A tyrosine on one helix, flanked by strands and loops, is the landmark of this site on the ribosomal protein S18 acetylase RimI-like enzyme from Niveibacterium. The binder is an antibody Fv, with residues numbered sequentially along each chain. All structures and outcomes here are computed, and none is measured.

Target sequence: MFNIRAATSRDAVAVADVLLSSRRQLMPQIPLAHDEASVRKWVALHLIPCGHVIVAERKQRIVGFCALAERGGYGWIDQLYVRPDAIDTGVGSALLGYAICNLPFPVRLWCFRDNPRACGFYERRGFEVKLRREGTAADNEEGLPDLLYELPDRRLDD

Starting design: VH: QVQLVQSGAEVKKPGASVKVSCKASGYDFLIHPIHWVRQAPGQGLEWMGYIRVLLNSTKYAQNFQDRVTMTRDTSISTAYMELSRLRSDDTAVYYCARLITLIEGGGFDYWGQGTTVTVSS VL: DIVMSQSPSSLSASVGDRVTITCKSSQSIRRSFNGRNYLAWYQQKPGKSPKLLIYWADKLESGVPDRFSGSGSGTDFTLTISSLQPEDFATYYCQQYTGTVTFGQGTKLEIK

Modelled complex:
């Protein structure tokens, strides 16, 4: 149904469109700290060149993306966004599955507390809250409460 | 059509180094790790390590940690494995393989043809 | 440091026989994140690269005959060949791929 590939500079407009539409339509309670032009510039000049971005593509259209990093002995998911019209079609799960299989454990991410859909998505997949921040400008640009989620490499005994 | 094509056979003396290449085609080289596995004559498969091509990060098996370097050149879709301070017991066929971890795919689905490295005095 | 132990080390069988090879890991290779068993089986013939048969413990790789099947979970796994064919005489390896990779020592399947 969709294909996962590395982002190229040609994807900058589409990746920014996914980010902006997802934030606007799925996270209206969490306003962007920056205007649209600043976000588009940051995607083109920083995120794609430096953020190890992968995209999910369906019928030559980007429907989701995720940005990966390794820092401090942890795997990090710095960004994960799905187009509003592709929610609940498996795109988010596929991007997360790729990330987890391609990062060192433990895998970490920050999620806004006021985004219960995303929090639920990660918790259902075994991520655990390691830290709760009350949200200052030093924590995140939005200044909103967020959660540090961590996925340990737990094994299931049978 | 996915393909991994390795460099040709090598004959080395003890103490030397060998660098084996693995050129990938038919898929997005960046999104799947490349693993290296060797097989000494008459022996089983021995994992050496991997490179995460996207992140340019590596993990090495403990017994190779101080002698192996894995790198890649994304401009030519090629991974490399270099083994230094060679010994006669490093004589083996060296394979590259890609790892996939998809819903409808897993494990080492494509392997290179192997590179024979012979270490003799 | 996950050790993969295969049994038996070698096996003699006739065409048409049902063959079972087992593989045991020293710790669980079923990851909680997706519930999957990170276990693969490979066939290798002399002078050739290994060929993937089974992934996720029980999923048949495309192009592999359905006489091959995999089963098991957690630490105990089995490869079954339901009716042995002449082209199935080879060495078989199990493999875990949860993070590092470990192969079993191999099972050589020979004609009786």
């Amino acid at each position: 149904m969709f294909n996962i590939r590395a982002a190229t500079s040609r994807d900058a407009v589409a990746v920014a469109d996914v980010l902006l539409s997802s934030r606007r339509q799925l996270m209206p309670q969490i306003p962007l700290a920056h205007d649209e032009a600043s976000v588009r510039k940051w995607v083109a000049l920083h995120l794609i060149p430096c953020g190890h971005v992968i995209v999910a593509e369906r019928k030559q259209r980007i429907v989701g993306f995720c940005a990966l990093a390794e820092r401090g002995g942890y795997g990090w998911i710095d960004q994960l966004y799905v187009r509003p019209d592709a929610i609940d079609t498996g795109v988010g799960s596929a991007l997360l599955g790729y990330a987890i299989c391609n990062l060192p454990f433990p895998v970490r991410l920050w999620c806004f507390r006021d985004n219960p859909r995303a929090c639920g998505f990660y918790e259902r997949r075994g991520f655990e809250v390691k830290l709760r921040r009350e949200g200052t400008a030093a924590d995140n640009e939005e200044g909103l409460p967020d959660l540090l989620y961590e996925l340990p490499d737990r094994r299931l005994d049978d | 059509q996915v393909q991994l094509v390795q460099s040709g056979a090598e004959v080395k003396k003890p103490g030397a180094s060998v660098k084996v290449s693995c050129k990938a085609s038919g898929y997005d080289f960046l999104i799947h790790p490349i693993h290296w596995v060797r097989q000494a004559p008459g022996q089983g498969l021995e994992w050496m390590g991997y490179i995460r091509v996207l992140l340019n990060s590596t993990k090495y098996a403990q017994n190779f940690q101080d002698r192996v370097t894995m790198t890649r050149d994304t401009s030519i879709s090629t991974a490399y494995m270099e083994l230094s301070r060679l010994r006669s017991d490093d004589t083996a066929v060296y394979y590259c393989a890609r790892l996939i971890t998809l819903i409808e795919g897993g494990g080492f689905d494509y392997w290179g043809q192997g590179t024979t490295v012979t270490v003799s005095s | 440091d996950i050790v993969m132990s295969q049994s038996p080390s070698s096996l003699s069988a006739s065409v048409g026989d049902r063959v079972t090879i087992t593989c045991k890991s020293s710790q669980s290779i079923r990851r909680s994140f997706n519930g999957r068993n990170y276990l693969a089986w490979y066939q290798q013939k002399p002078g050739k690269s290994p060929k993937l048969l089974i992934y996720w413990a029980d999923k048949l790789e495309s192009g592999v005959p359905d006489r091959f099947s995999g089963s098991g979970s957690g630490t105990d796994f089995t490869l079954t060949i339901s009716s042995l064919q002449p082209e199935d005489f080879a060495t078989y390896y199990c493999q875990q791929y949860t993070g590092t990779v470990t192969f079993g020592q191999g099972t050589k399947l020979e004609i009786k």

At the start, heavy-chain CDR-H1 meets that tyrosine, Tyr98, along with target Arg5 and Ala6, while CDR-H2 spans target His52, Glu70 and Asn102. Light-chain CDR-L1 follows the target's tail from Asp153 to Asp158. Each mutation is made on the running best, initially this starting design, and compared with it.

## Design 1: heavy-chain Leu54

Mutating heavy-chain leucine 54 to phenylalanine is predicted to destabilize the complex greatly. The leucine rests against target His52 and hydrogen-bonds to it through its own backbone. The mutant has no reliable pose, so we can only infer that a rigid ring fits this space poorly.

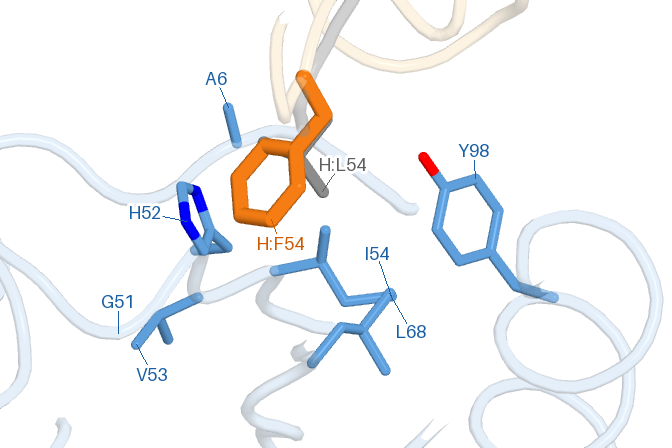
Heavy-chain leucine 54 (gray) to phenylalanine (orange), overlaid on the earlier pose, with target residues including His52, Ile54 and Tyr98 in blue. Throughout, dashed lines are the polar contacts of just the one model drawn; a bond that most other predictions lack is treated as absent in the text.

## Design 2: heavy-chain Arg52

With heavy-chain arginine 52 to tryptophan, the modelled interaction gets much weaker. Arginine forms a salt bridge with target Glu70, lies against Asn102 and hydrogen-bonds to that residue's backbone. The new contacts are uncertain, but tryptophan has no charge to offer the glutamate.

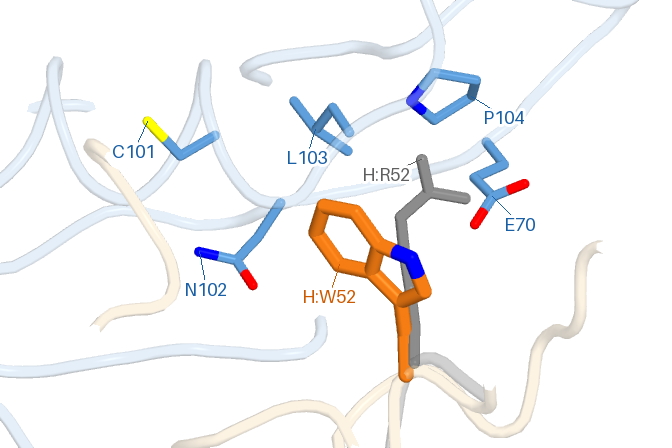
Heavy-chain arginine 52 to tryptophan, overlaid on the earlier pose near target Glu70 and Asn102.

## Design 3: light-chain Arg30

Changing light-chain arginine 30 to methionine is predicted to impair binding severely. The arginine contacts target Leu156, pairs with it backbone to backbone, and forms a salt bridge with Asp158. No dependable pose emerges for the mutant. Methionine is also long and flexible, which suggests that the missing charge matters beside this acidic chain end.

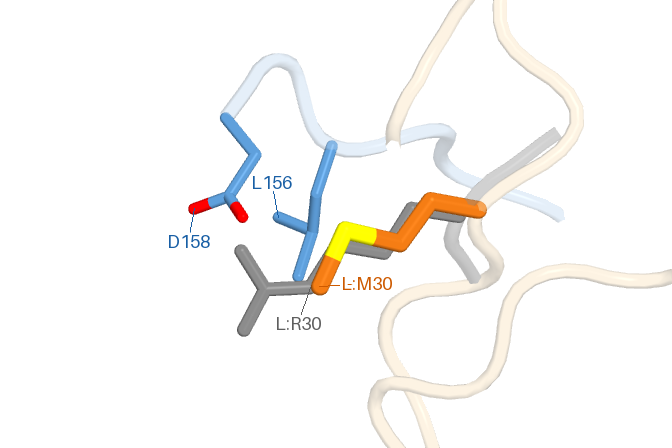
Light-chain arginine 30 to methionine beside target Leu156 and Asp158.

## Design 4: heavy-chain Ser57

The mutation of heavy-chain serine 57 to glycine is predicted to be very harmful. Serine hydrogen-bonds to target Glu70, the partner of heavy-chain Arg52. Glycine removes the hydroxyl and may loosen the backbone, although the mutant cannot be placed well enough to separate these effects.

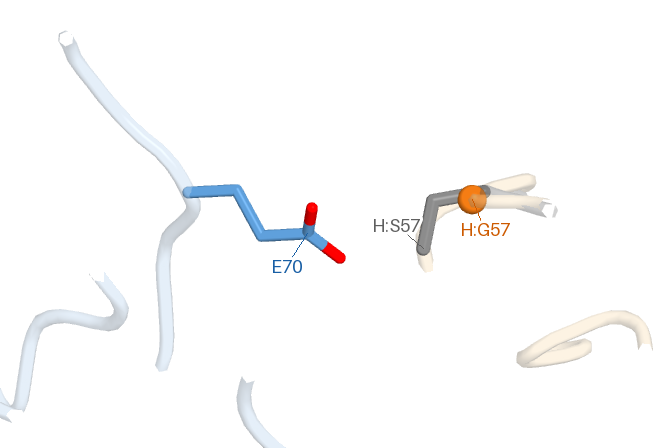
Heavy-chain serine 57 to glycine, overlaid on the earlier pose next to target Glu70.

## Design 5: heavy-chain Ile31

Mutating heavy-chain isoleucine 31 to tryptophan makes the modelled interaction far weaker. Isoleucine nestles against target Arg5, Ala6 and Tyr98, with a hydrogen bond from its backbone to the tyrosine. The mutant's pose is unresolved, and the indole is plausibly too large for this gap between strand and helix.

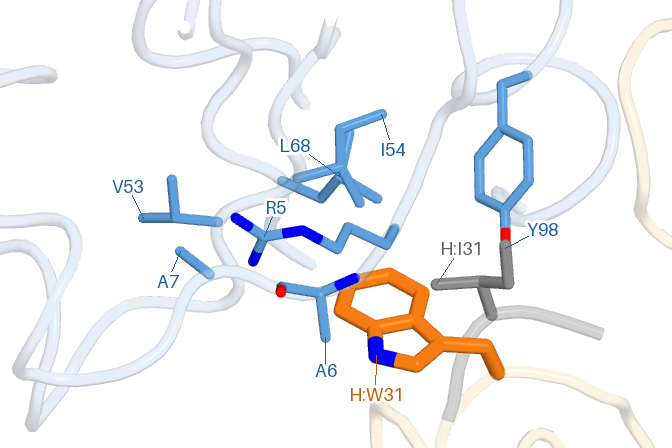
Heavy-chain isoleucine 31 to tryptophan among target Arg5, Ala6, Ile54 and Tyr98.

## Design 6: heavy-chain Leu30

Changing heavy-chain leucine 30 to aspartate is predicted to strongly destabilize the complex. Leucine makes a nonpolar contact with target Ala6, while the aspartate's contacts cannot be assigned. A carboxylate would probably pay to shed water here without gaining a charged partner.

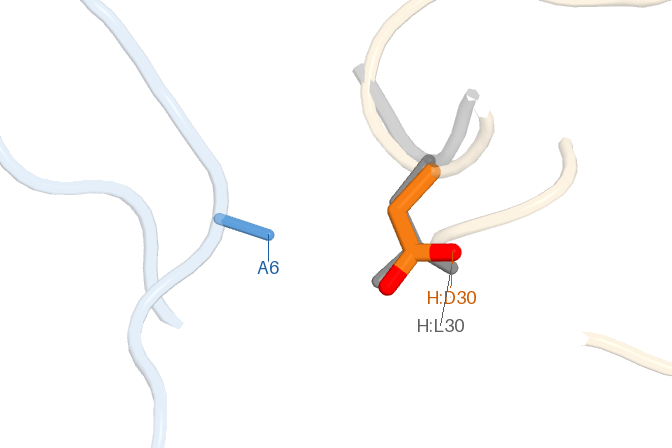
Heavy-chain leucine 30 to aspartate beside target Ala6.

## Design 7: heavy-chain Arg52

The change of heavy-chain arginine 52 to tyrosine is predicted to impair binding sharply. Tyrosine can donate a hydrogen bond but cannot replace the salt bridge to target Glu70, and it yields no trustworthy pose. Both aromatic substitutions point toward a need for arginine's charge and reach.

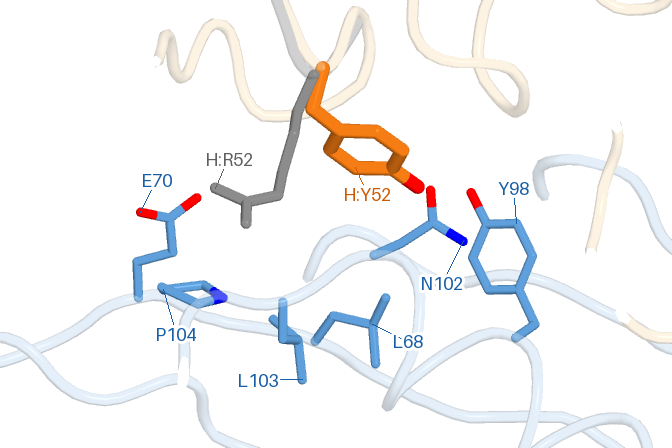
Heavy-chain arginine 52 to tyrosine, overlaid on the earlier pose near target Glu70, Asn102 and Leu103.

## Design 8: light-chain Arg30

With light-chain arginine 30 to asparagine, the modelled interaction weakens greatly. Asparagine is short and neutral, so it probably covers less of target Leu156 and cannot form a salt bridge with Asp158. Its placement is uncertain, but neither polarity here nor length in methionine appears to substitute for arginine.

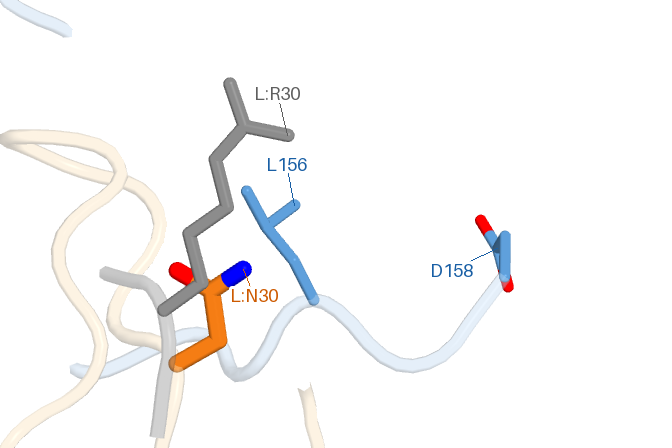
Light-chain arginine 30 to asparagine beside target Leu156 and Asp158.

## Design 9: light-chain Ile29

Mutating light-chain isoleucine 29 to valine is predicted to be harmful, though less so than the preceding mutations. Both residues only graze target Arg155, so the contacts do not explain the result. The lost methylene may help support CDR-L1 from within. The starting design remains the running best.

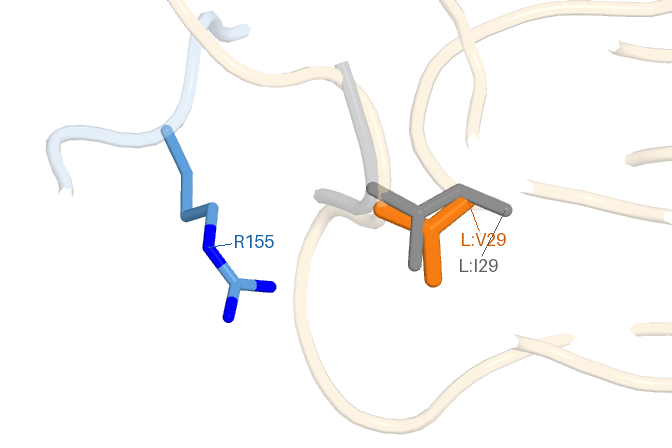
Light-chain isoleucine 29 to valine near target Arg155.

## Design 10: heavy-chain Ile31

Changing heavy-chain isoleucine 31 to leucine is predicted to improve binding greatly, and this design becomes the running best. Leucine keeps the contacts with target Arg5 and Tyr98, including the backbone hydrogen bond, and trades Ala6 for Ile4. Elsewhere, light-chain Ser73 gains close contact with target Asp158.

Leucine is the same size as isoleucine but branches one carbon farther from the backbone. Taken with the tryptophan result, this suggests that the space rewards a suitable shape at moderate size.

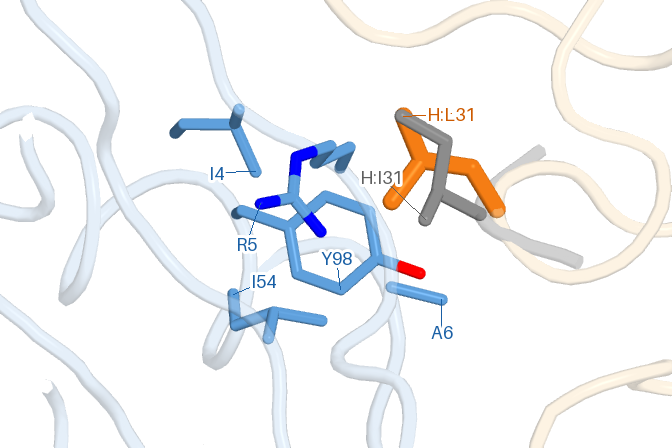
Heavy-chain isoleucine 31 to leucine among target Ile4, Arg5, Ala6 and Tyr98.

## Design 11: heavy-chain Glu104

The mutation of heavy-chain glutamate 104 to leucine is predicted to stabilize the complex, and it joins heavy-chain Leu31 in the running best. Neither side chain touches the target consistently. Elsewhere, heavy-chain Arg52 gains packing against target Asn102 and heavy-chain Leu55 against target Leu103, while light-chain Arg31 loses its packing against target Arg155. The benefit is presumably indirect, perhaps through the shape of CDR-H3 or the removal of a negative charge.

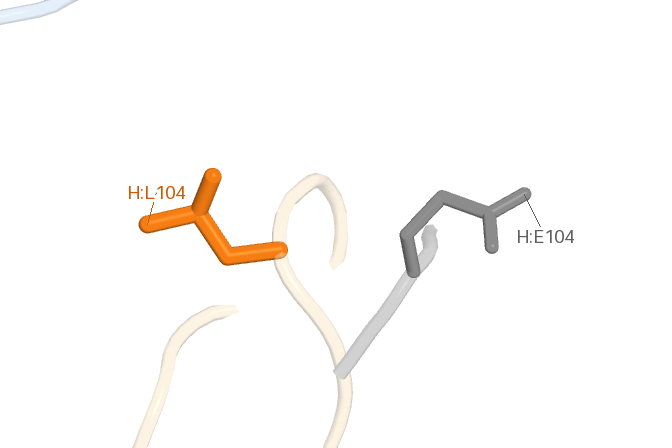
Heavy-chain glutamate 104 to leucine, with the old binder overlaid on the new pose and no target residue near enough to draw.

## Design 12: heavy-chain Thr101

Mutating heavy-chain threonine 101 to isoleucine is predicted to be very harmful. In the running best, threonine only brushes target Tyr98 and Asn102. Isoleucine presses against target Tyr98 and Cys101, and the binder shifts.

Heavy-chain Leu31 gains contact with target Ile54, and its backbone hydrogen bond moves from target Tyr98 to Asn102, which heavy-chain Leu54 now also touches. Meanwhile, hydrogen bonds disappear between heavy-chain Arg52 and target Asn102, and between light-chain Ser28 and target Arg155. Extra local packing apparently costs alignment across the interface, so threonine stays.

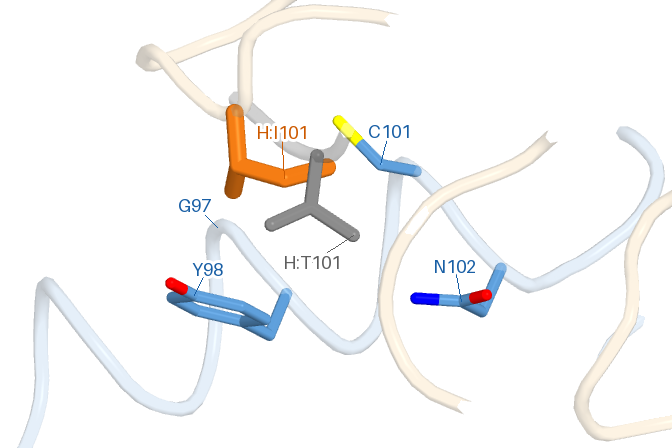
Heavy-chain threonine 101 to isoleucine beside target Tyr98, Cys101 and Asn102.

## Design 13: heavy-chain Leu54

With heavy-chain leucine 54 to arginine, the modelled interaction gets far weaker. Leucine sits against target His52, whereas the mutant finds no convincing pose. Arginine and phenylalanine differ chemically but are both larger than leucine, so limited room is a reasonable inference.

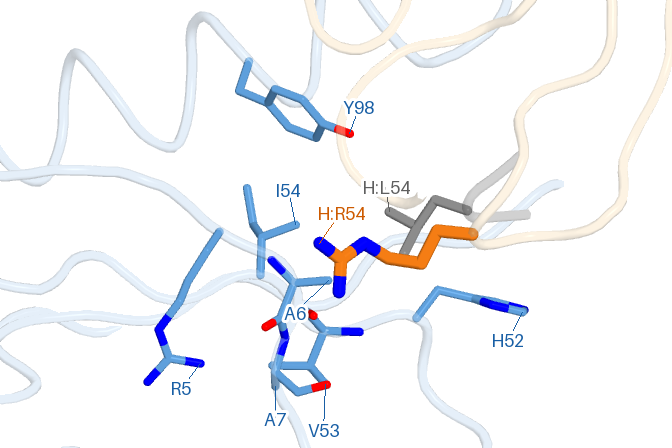
Heavy-chain leucine 54 to arginine, overlaid on the earlier pose near target His52, Ile54 and Tyr98.

## Design 14: heavy-chain Ser57

Changing heavy-chain serine 57 to histidine is predicted to destabilize the complex severely. The hydrogen bond to target Glu70 gives way to a glancing contact, and heavy-chain Leu55 loses its contacts with target Ala69 and Leu103. Since glycine also fares badly, a small hydrogen-bond donor seems to suit this position. The running best is unchanged.

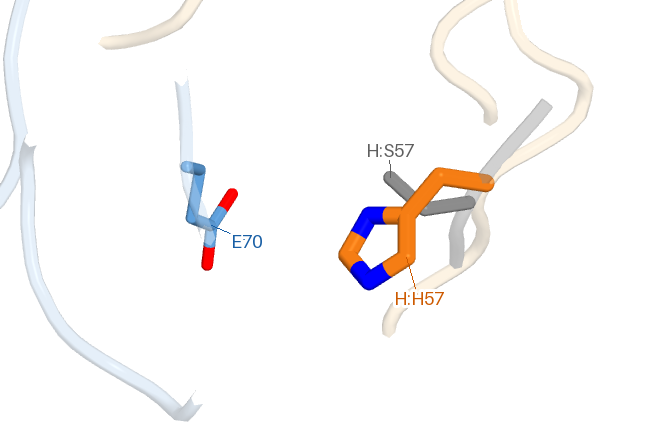
Heavy-chain serine 57 to histidine near target Glu70, with the old binder overlaid on the new pose.

## What the target favors

The best design overall is design 11, which carries heavy-chain isoleucine 31 to leucine and heavy-chain glutamate 104 to leucine. Together these are predicted to improve binding greatly over the start, with a confidently modelled interface.

Final design: VH: QVQLVQSGAEVKKPGASVKVSCKASGYDFLLHPIHWVRQAPGQGLEWMGYIRVLLNSTKYAQNFQDRVTMTRDTSISTAYMELSRLRSDDTAVYYCARLITLILGGGFDYWGQGTTVTVSS VL: DIVMSQSPSSLSASVGDRVTITCKSSQSIRRSFNGRNYLAWYQQKPGKSPKLLIYWADKLESGVPDRFSGSGSGTDFTLTISSLQPEDFATYYCQQYTGTVTFGQGTKLEIK

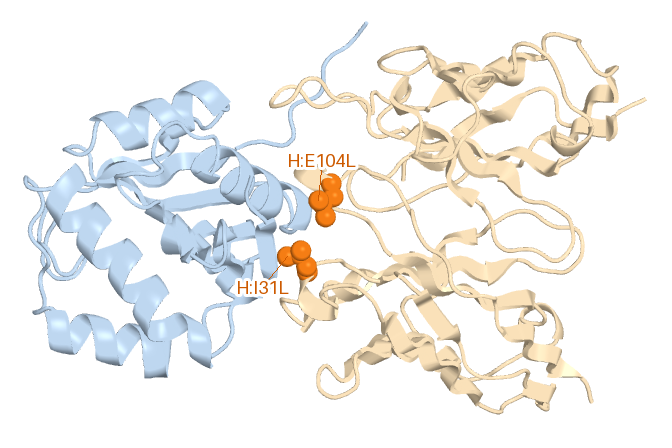
The whole final complex, with the target pale blue, the binder pale orange and the side chains that differ from the start as orange spheres.

On the heavy chain, the predictions favor medium-sized aliphatic side chains: Leu30 against target Ala6, Leu31 against target Ile4, Arg5 and Tyr98, and Leu54 against target His52. Target Glu70 is best served by a positive charge and a small hydroxyl, from heavy-chain Arg52 and Ser57. Away from direct contact, heavy-chain position 104 does better with leucine than glutamate.

On the light chain, the predictions favor keeping Ile29 and Arg30 in the loop that hydrogen-bonds to the backbone of the target's tail. The salt bridge from light-chain Arg30 to target Asp158 is absent from the final model, so charge pairing may be only part of its role. Heavy-chain Leu55 and light-chain Phe33 add hydrophobic contacts, and light-chain Arg31 pairs with target Asp153, though these positions are untested.

The changes to avoid, by these predictions, are extra bulk at heavy-chain positions 31, 54, 57 and 101, a carboxylate at heavy-chain position 30, loss of the heavy-chain Ser57 hydroxyl, and neutral replacements for heavy-chain Arg52 or light-chain Arg30.